Side-chain preferences of an antibody against ribosomal protein uS19

A tyrosine on a strand of small ribosomal subunit protein uS19 marked the site studied here, lying within reach of both the heavy and the light chain of an antibody Fv. Around it were nonpolar side chains and a lysine-rich loop.

Target sequence: MPRSVKKGPFYDNHLLVKVLKQKDLKNKKVIKTWSRRSTILPQFRGNTFAVYNGRVHIPVYINEDMVGHKLGEFSPTRTYRGHDKKDKKIQKK

Starting design: VH: EVQLVQSGAEVKKPGESLKISCKGSGYTFDNYNIGWVRQMPGKGLEWMGIINEAIDFQRYSPSFQGQVTISADKSITTAYLQWSSLKASDTAMYYCARVSIHEHGGVVDLWGQGTLVTVSS VL: DIVMTQTPLSSPVTLGQPASISCRSSQSLVSKIYPTQLSWLQQRPGQPPRLLIYEVSNRFSGVPDRFSGSGAGTDFTLKISRVEAEDVGVYYCMQSKQEPYTFGGGTKVEIK

All structures and outcomes below came from computation, so they are plausible predictions that no measurement has confirmed. Antibody residues are labelled heavy or light, and numbering runs sequentially along each chain.

1. The first variant changed D to I at heavy position 56, in CDR-H2, where the aspartate formed a salt bridge with target K32. The result was a predicted loss, and the starting sequence remained the working design. The variant could not be placed reliably on the target, probably because isoleucine offered the lysine no opposite charge.

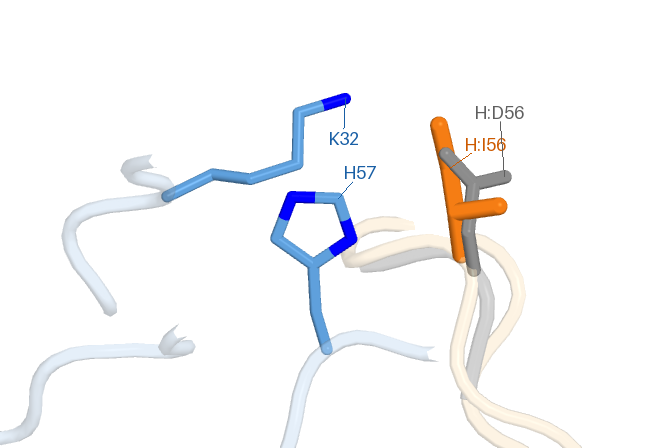
D to I at heavy position 56 beside target K32 and H57, with the old side chain gray, the new one orange and target residues blue. These views use one predicted model apiece and draw its polar contacts as dashes; the text goes by what most predictions agree on, which may be fewer bonds.

2. Two CDR-H2 changes came together: Q to F at heavy position 58 and R to N at heavy position 59. The glutamine grazed target V56, and the arginine lay near the like-charged target R78. The pair was predicted to stabilize the complex greatly and entered the working design. In a shifted pose, heavy F58 and F57 both rested against target V56 and heavy N59 brushed target R81, while light Y34 lost some contact. Better nonpolar burial and less charge repulsion may both have contributed.

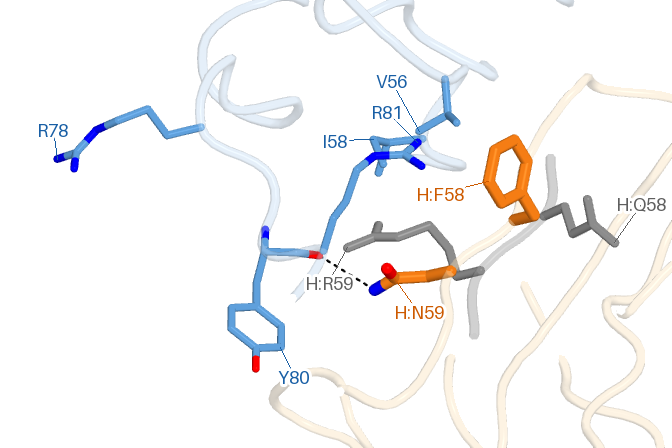
Q to F at heavy position 58 and R to N at heavy position 59, with target V56, I58, R78, Y80 and R81.

3. Next came I to S at heavy position 55, whose isoleucine nestled among target V30, A50 and P59. This was expected to hurt badly and was set aside. Serine kept only target V30, and the antibody moved, trading contacts elsewhere. A small polar group apparently could not cover this hydrophobic patch.

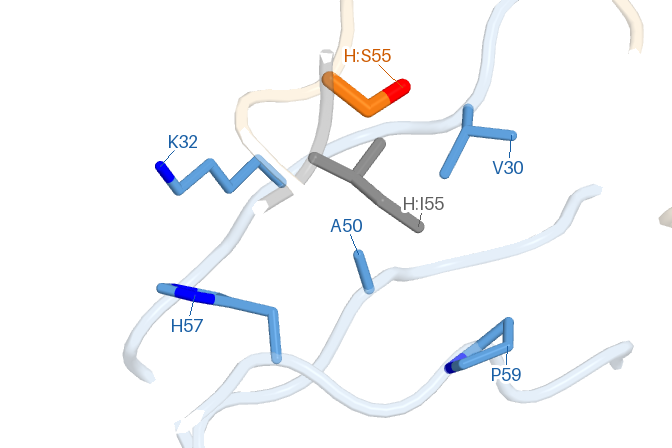
I to S at heavy position 55, with target V30, A50 and P59.

4. In CDR-H3, H to A at heavy position 102 removed a side chain that hydrogen-bonded to target T48. The change was predicted to be beneficial and was carried forward. Alanine only skimmed target T48 and Y61, but light Y34 regained a hydrogen bond to the backbone of target Y61. The smaller residue may have let its neighbors settle more comfortably.

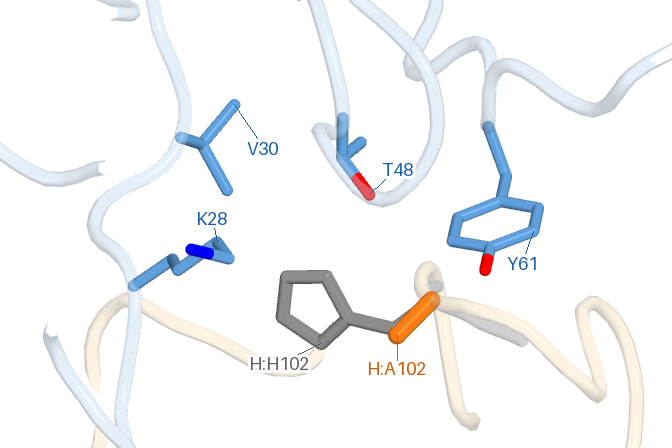
H to A at heavy position 102, with target K28, V30, T48 and Y61.

5. F to Q at heavy position 58 restored the starting residue in place of the ring lying against target V56. A large predicted loss followed, so phenylalanine stayed. Glutamine scarcely reached the valine, and the pose moved. Because heavy N59 was retained, this variant showed that the ring mattered in its own right, probably by burying the valine.

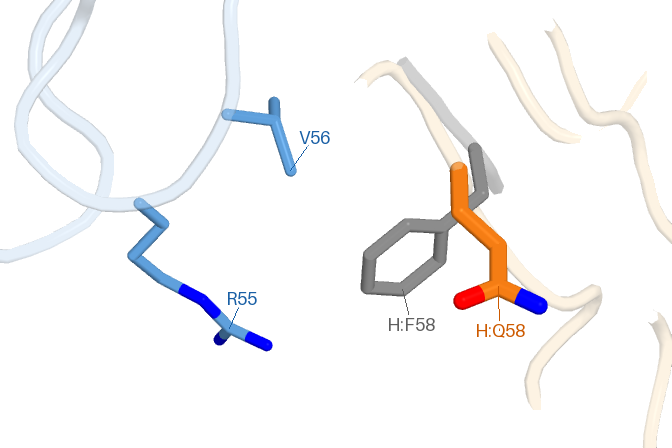
F to Q at heavy position 58, with target R55 and V56.

6. This variant combined A to L at heavy position 102 with E to D at heavy position 103. The alanine lightly touched target T48 and Y61, and the glutamate lay against that tyrosine. Together the changes were predicted to be deleterious, and neither was kept. Both new residues made only glancing contacts, and although heavy H104 reached target Y61 in the altered pose, heavy T28 and N31 lost their hydrogen bonds to target N27. Leucine's bulk, aspartate's shorter reach or both could have been responsible.

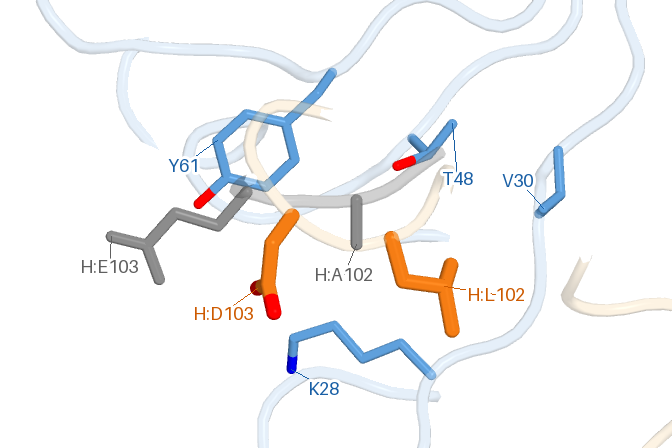
A to L at heavy position 102 and E to D at heavy position 103, with target K28, V30, T48 and Y61.

7. I to N at heavy position 55 replaced the side chain covering target V30, A50 and P59. It was predicted to destabilize the complex severely and was dropped. No dependable pose emerged. Asparagine is close to isoleucine in size, so this result and the one for serine suggested a need for nonpolar character.

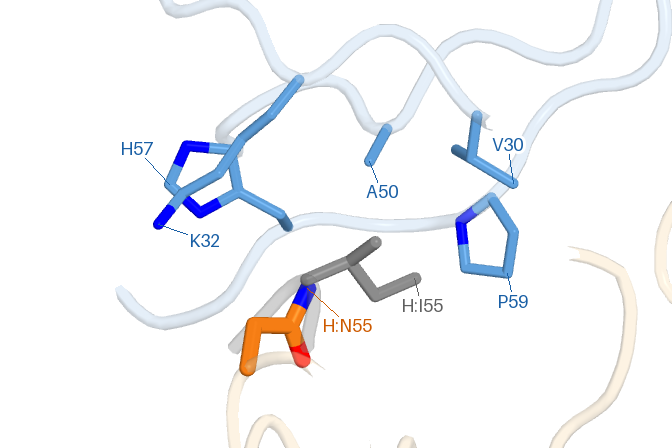
I to N at heavy position 55, overlaid on the earlier design's pose, with target V30, A50 and P59.

8. In CDR-H1, T to D at heavy position 28 altered a hydrogen-bond partner of target N27. The change was predicted to be neutral, and the working design kept threonine. Aspartate formed a salt bridge with target K29, and heavy N31 added a hydrogen bond to the backbone of target V30. One polar arrangement seemed to substitute evenly for another.

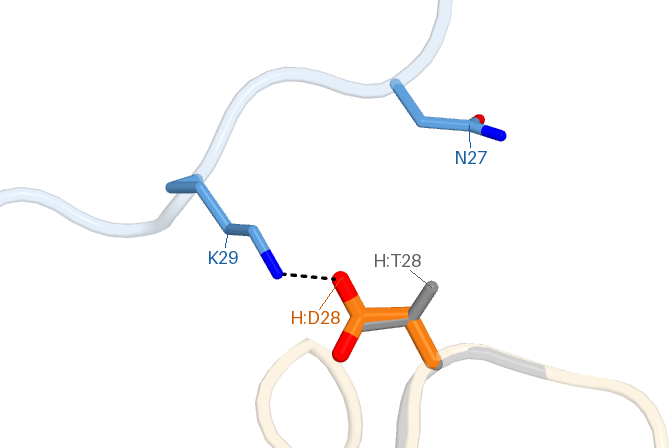
T to D at heavy position 28, with target N27 and K29.

9. F to E at heavy position 57 exchanged a CDR-H2 ring that stretched across target V56, H57, I58 and P59. The predicted loss was large, and the ring stayed. The variant had no trustworthy placement, plausibly because a carboxylate is costly to bury against a mostly nonpolar surface.

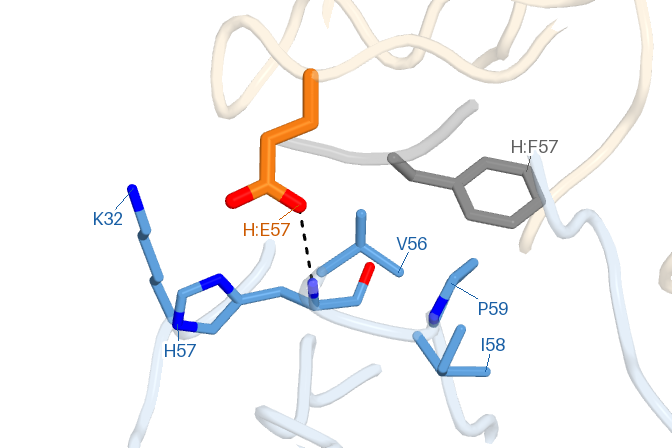
F to E at heavy position 57, with target K32, V56, H57, I58 and P59.

10. F to L at heavy position 58 put an aliphatic side chain where the ring met target V56. This was predicted to be strongly deleterious and was not adopted. Leucine only brushed target R55 and V56. The pose shifted, heavy D56 lost its backbone hydrogen bond to target H57, heavy F57 left that histidine, and light Y34 lost its bond to target Y61. Hydrophobicity alone seemed insufficient without the ring's reach and flat face.

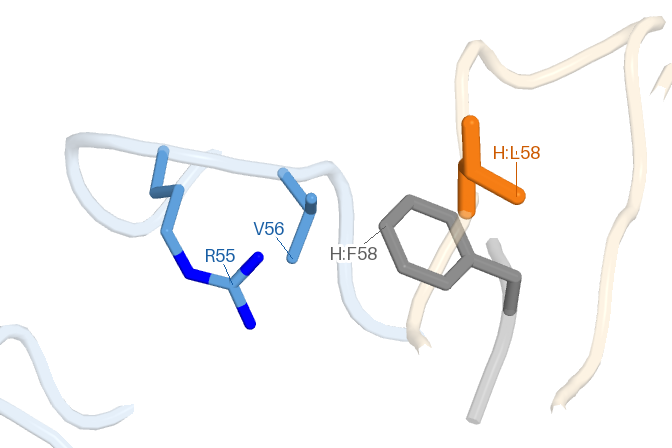
F to L at heavy position 58, with target R55 and V56.

11. The same exchange, F to L at heavy position 57, altered the residue spanning target V56 through P59. It was expected to hurt greatly, leaving the working design as it was. Leucine held target V56 and P59 but missed the residues between them. Heavy N59 gained a hydrogen bond to target R55, while the backbone bond between heavy D56 and target H57 disappeared. The broad ring probably helped hold the loop along the target strand.

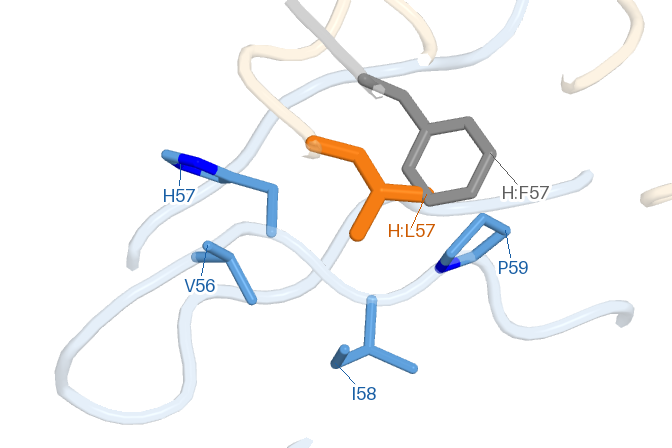
F to L at heavy position 57, with target V56, H57, I58 and P59.

12. F to M at heavy position 57 was paired with Y to S at light position 34, in CDR-L1. The phenylalanine covered target V56 through P59, and the tyrosine hydrogen-bonded to the backbone of target Y61. The pair brought a large predicted loss and was discarded. In the shifted complex, methionine lay against target H57 alone, and serine made no lasting contact. Losing either ring could have contributed.

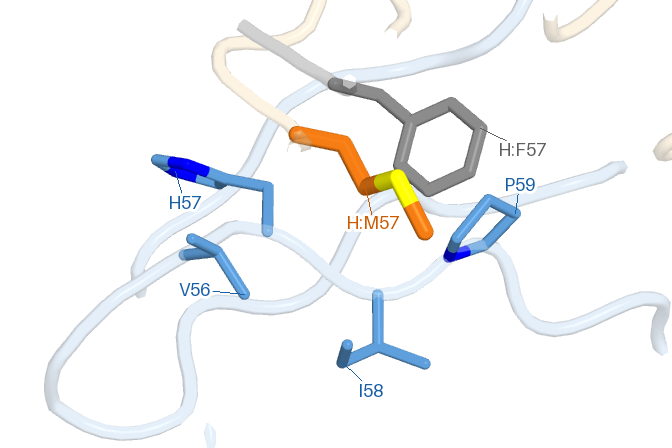
F to M at heavy position 57, with target V56, H57, I58 and P59.

13. F to K at heavy position 57 introduced a positive charge where the ring met target V56 through P59. It was predicted to destabilize the complex sharply and was not kept. The antibody's placement became uncertain. Lysine probably suited neither the nonpolar contacts nor the basic residues nearby.

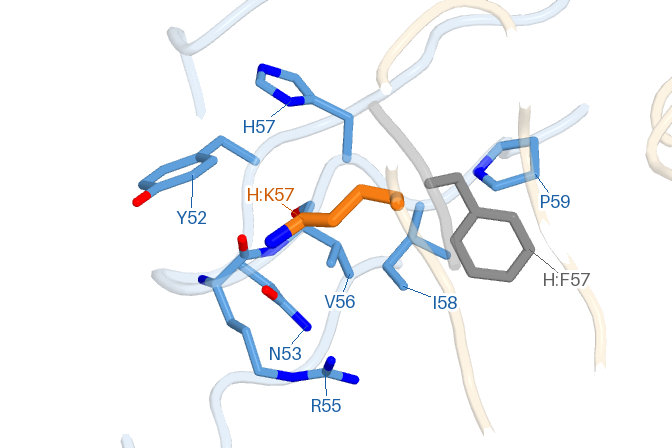
F to K at heavy position 57, overlaid on the earlier design's pose, with target Y52, N53 and R55 through P59.

14. E to W at heavy position 103 enlarged the residue resting against target Y61. This was predicted to be highly deleterious, so glutamate remained. Tryptophan found no steady partner, and the pose moved. Its rigid rings may not have fitted where the flexible glutamate had lain.

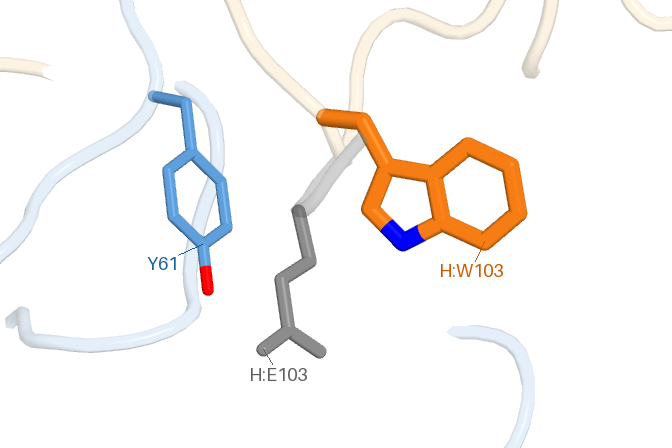
E to W at heavy position 103, with target Y61.

15. In CDR-L1, I to F at light position 33 changed a residue that contacted target M66 and F74 and hydrogen-bonded through its backbone to target N63. The outcome was a predicted gain, and the variant became the working design. With an adjusted pose, phenylalanine preserved those contacts and also reached target D65 and H69. The larger ring likely filled this partly helical patch more completely.

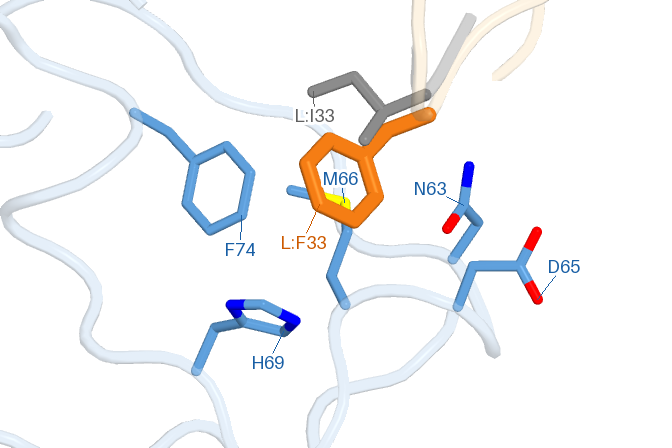
I to F at light position 33, with target N63, D65, M66, H69 and F74.

16. F to L at heavy position 58 was combined with Y to N at light position 34. The phenylalanine met target V56, while the tyrosine lay against target Y61 and M66 and hydrogen-bonded to the former's backbone. The combination was expected to hurt and was set aside. The pose shifted, leaving leucine in faint contact with target V56 and asparagine with target N63 and M66. Since leucine had already been unfavorable alone, the tyrosine's share remained unclear.

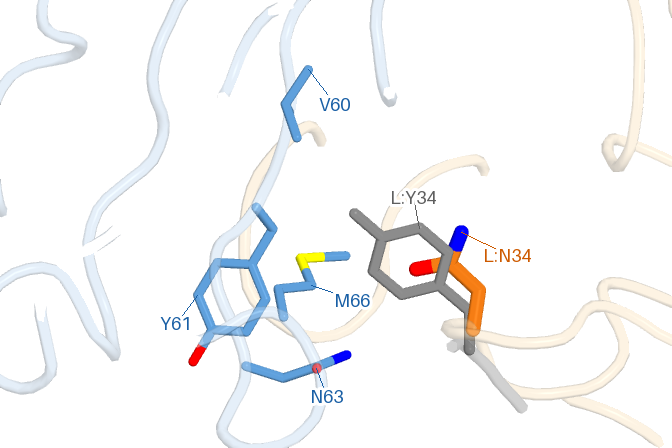
Y to N at light position 34, with target V60, Y61, N63 and M66.

The best design overall was variant 15, a large predicted gain over the start. It carried Q to F at heavy position 58, R to N at heavy position 59, H to A at heavy position 102 and I to F at light position 33, and its interface was modelled with confidence.

Final design: VH: EVQLVQSGAEVKKPGESLKISCKGSGYTFDNYNIGWVRQMPGKGLEWMGIINEAIDFFNYSPSFQGQVTISADKSITTAYLQWSSLKASDTAMYYCARVSIAEHGGVVDLWGQGTLVTVSS VL: DIVMTQTPLSSPVTLGQPASISCRSSQSLVSKFYPTQLSWLQQRPGQPPRLLIYEVSNRFSGVPDRFSGSGAGTDFTLKISRVEAEDVGVYYCMQSKQEPYTFGGGTKVEIK

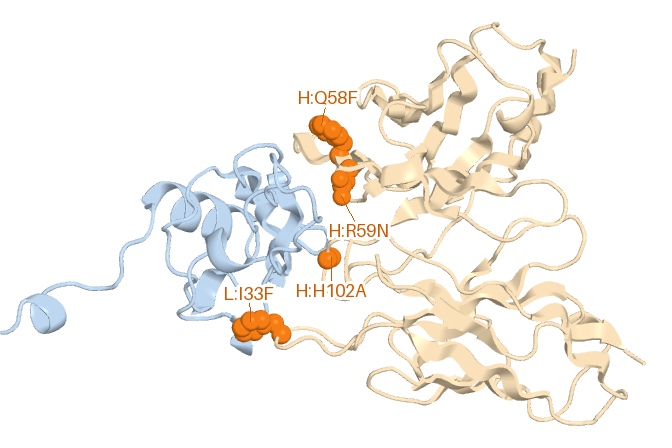
The whole final complex, with the target pale blue, the antibody pale orange and side chains that differ from the start as orange spheres.

The predictions favored a CDR-H2 fitted closely along target V56 through P59, with nonpolar isoleucine at heavy position 55, aspartate at heavy 56 facing target K32, and phenylalanine at heavy 57 and 58. They also favored small alanine at heavy 102, glutamate at heavy 103 beside target Y61, and phenylalanine at light 33 against target M66 and F74. Heavy 28 accepted either threonine or aspartate. Uncharged heavy N59 and aromatic light Y34 belonged to the best design but were never tested alone, and heavy I101, which contacted target V30, T48 and P59, was never varied. The changes to avoid, by these predictions, were polar residues at heavy 55, loss of the acid at heavy 56, tryptophan at heavy 103, and replacement of the rings at heavy 57 or 58, even by leucine.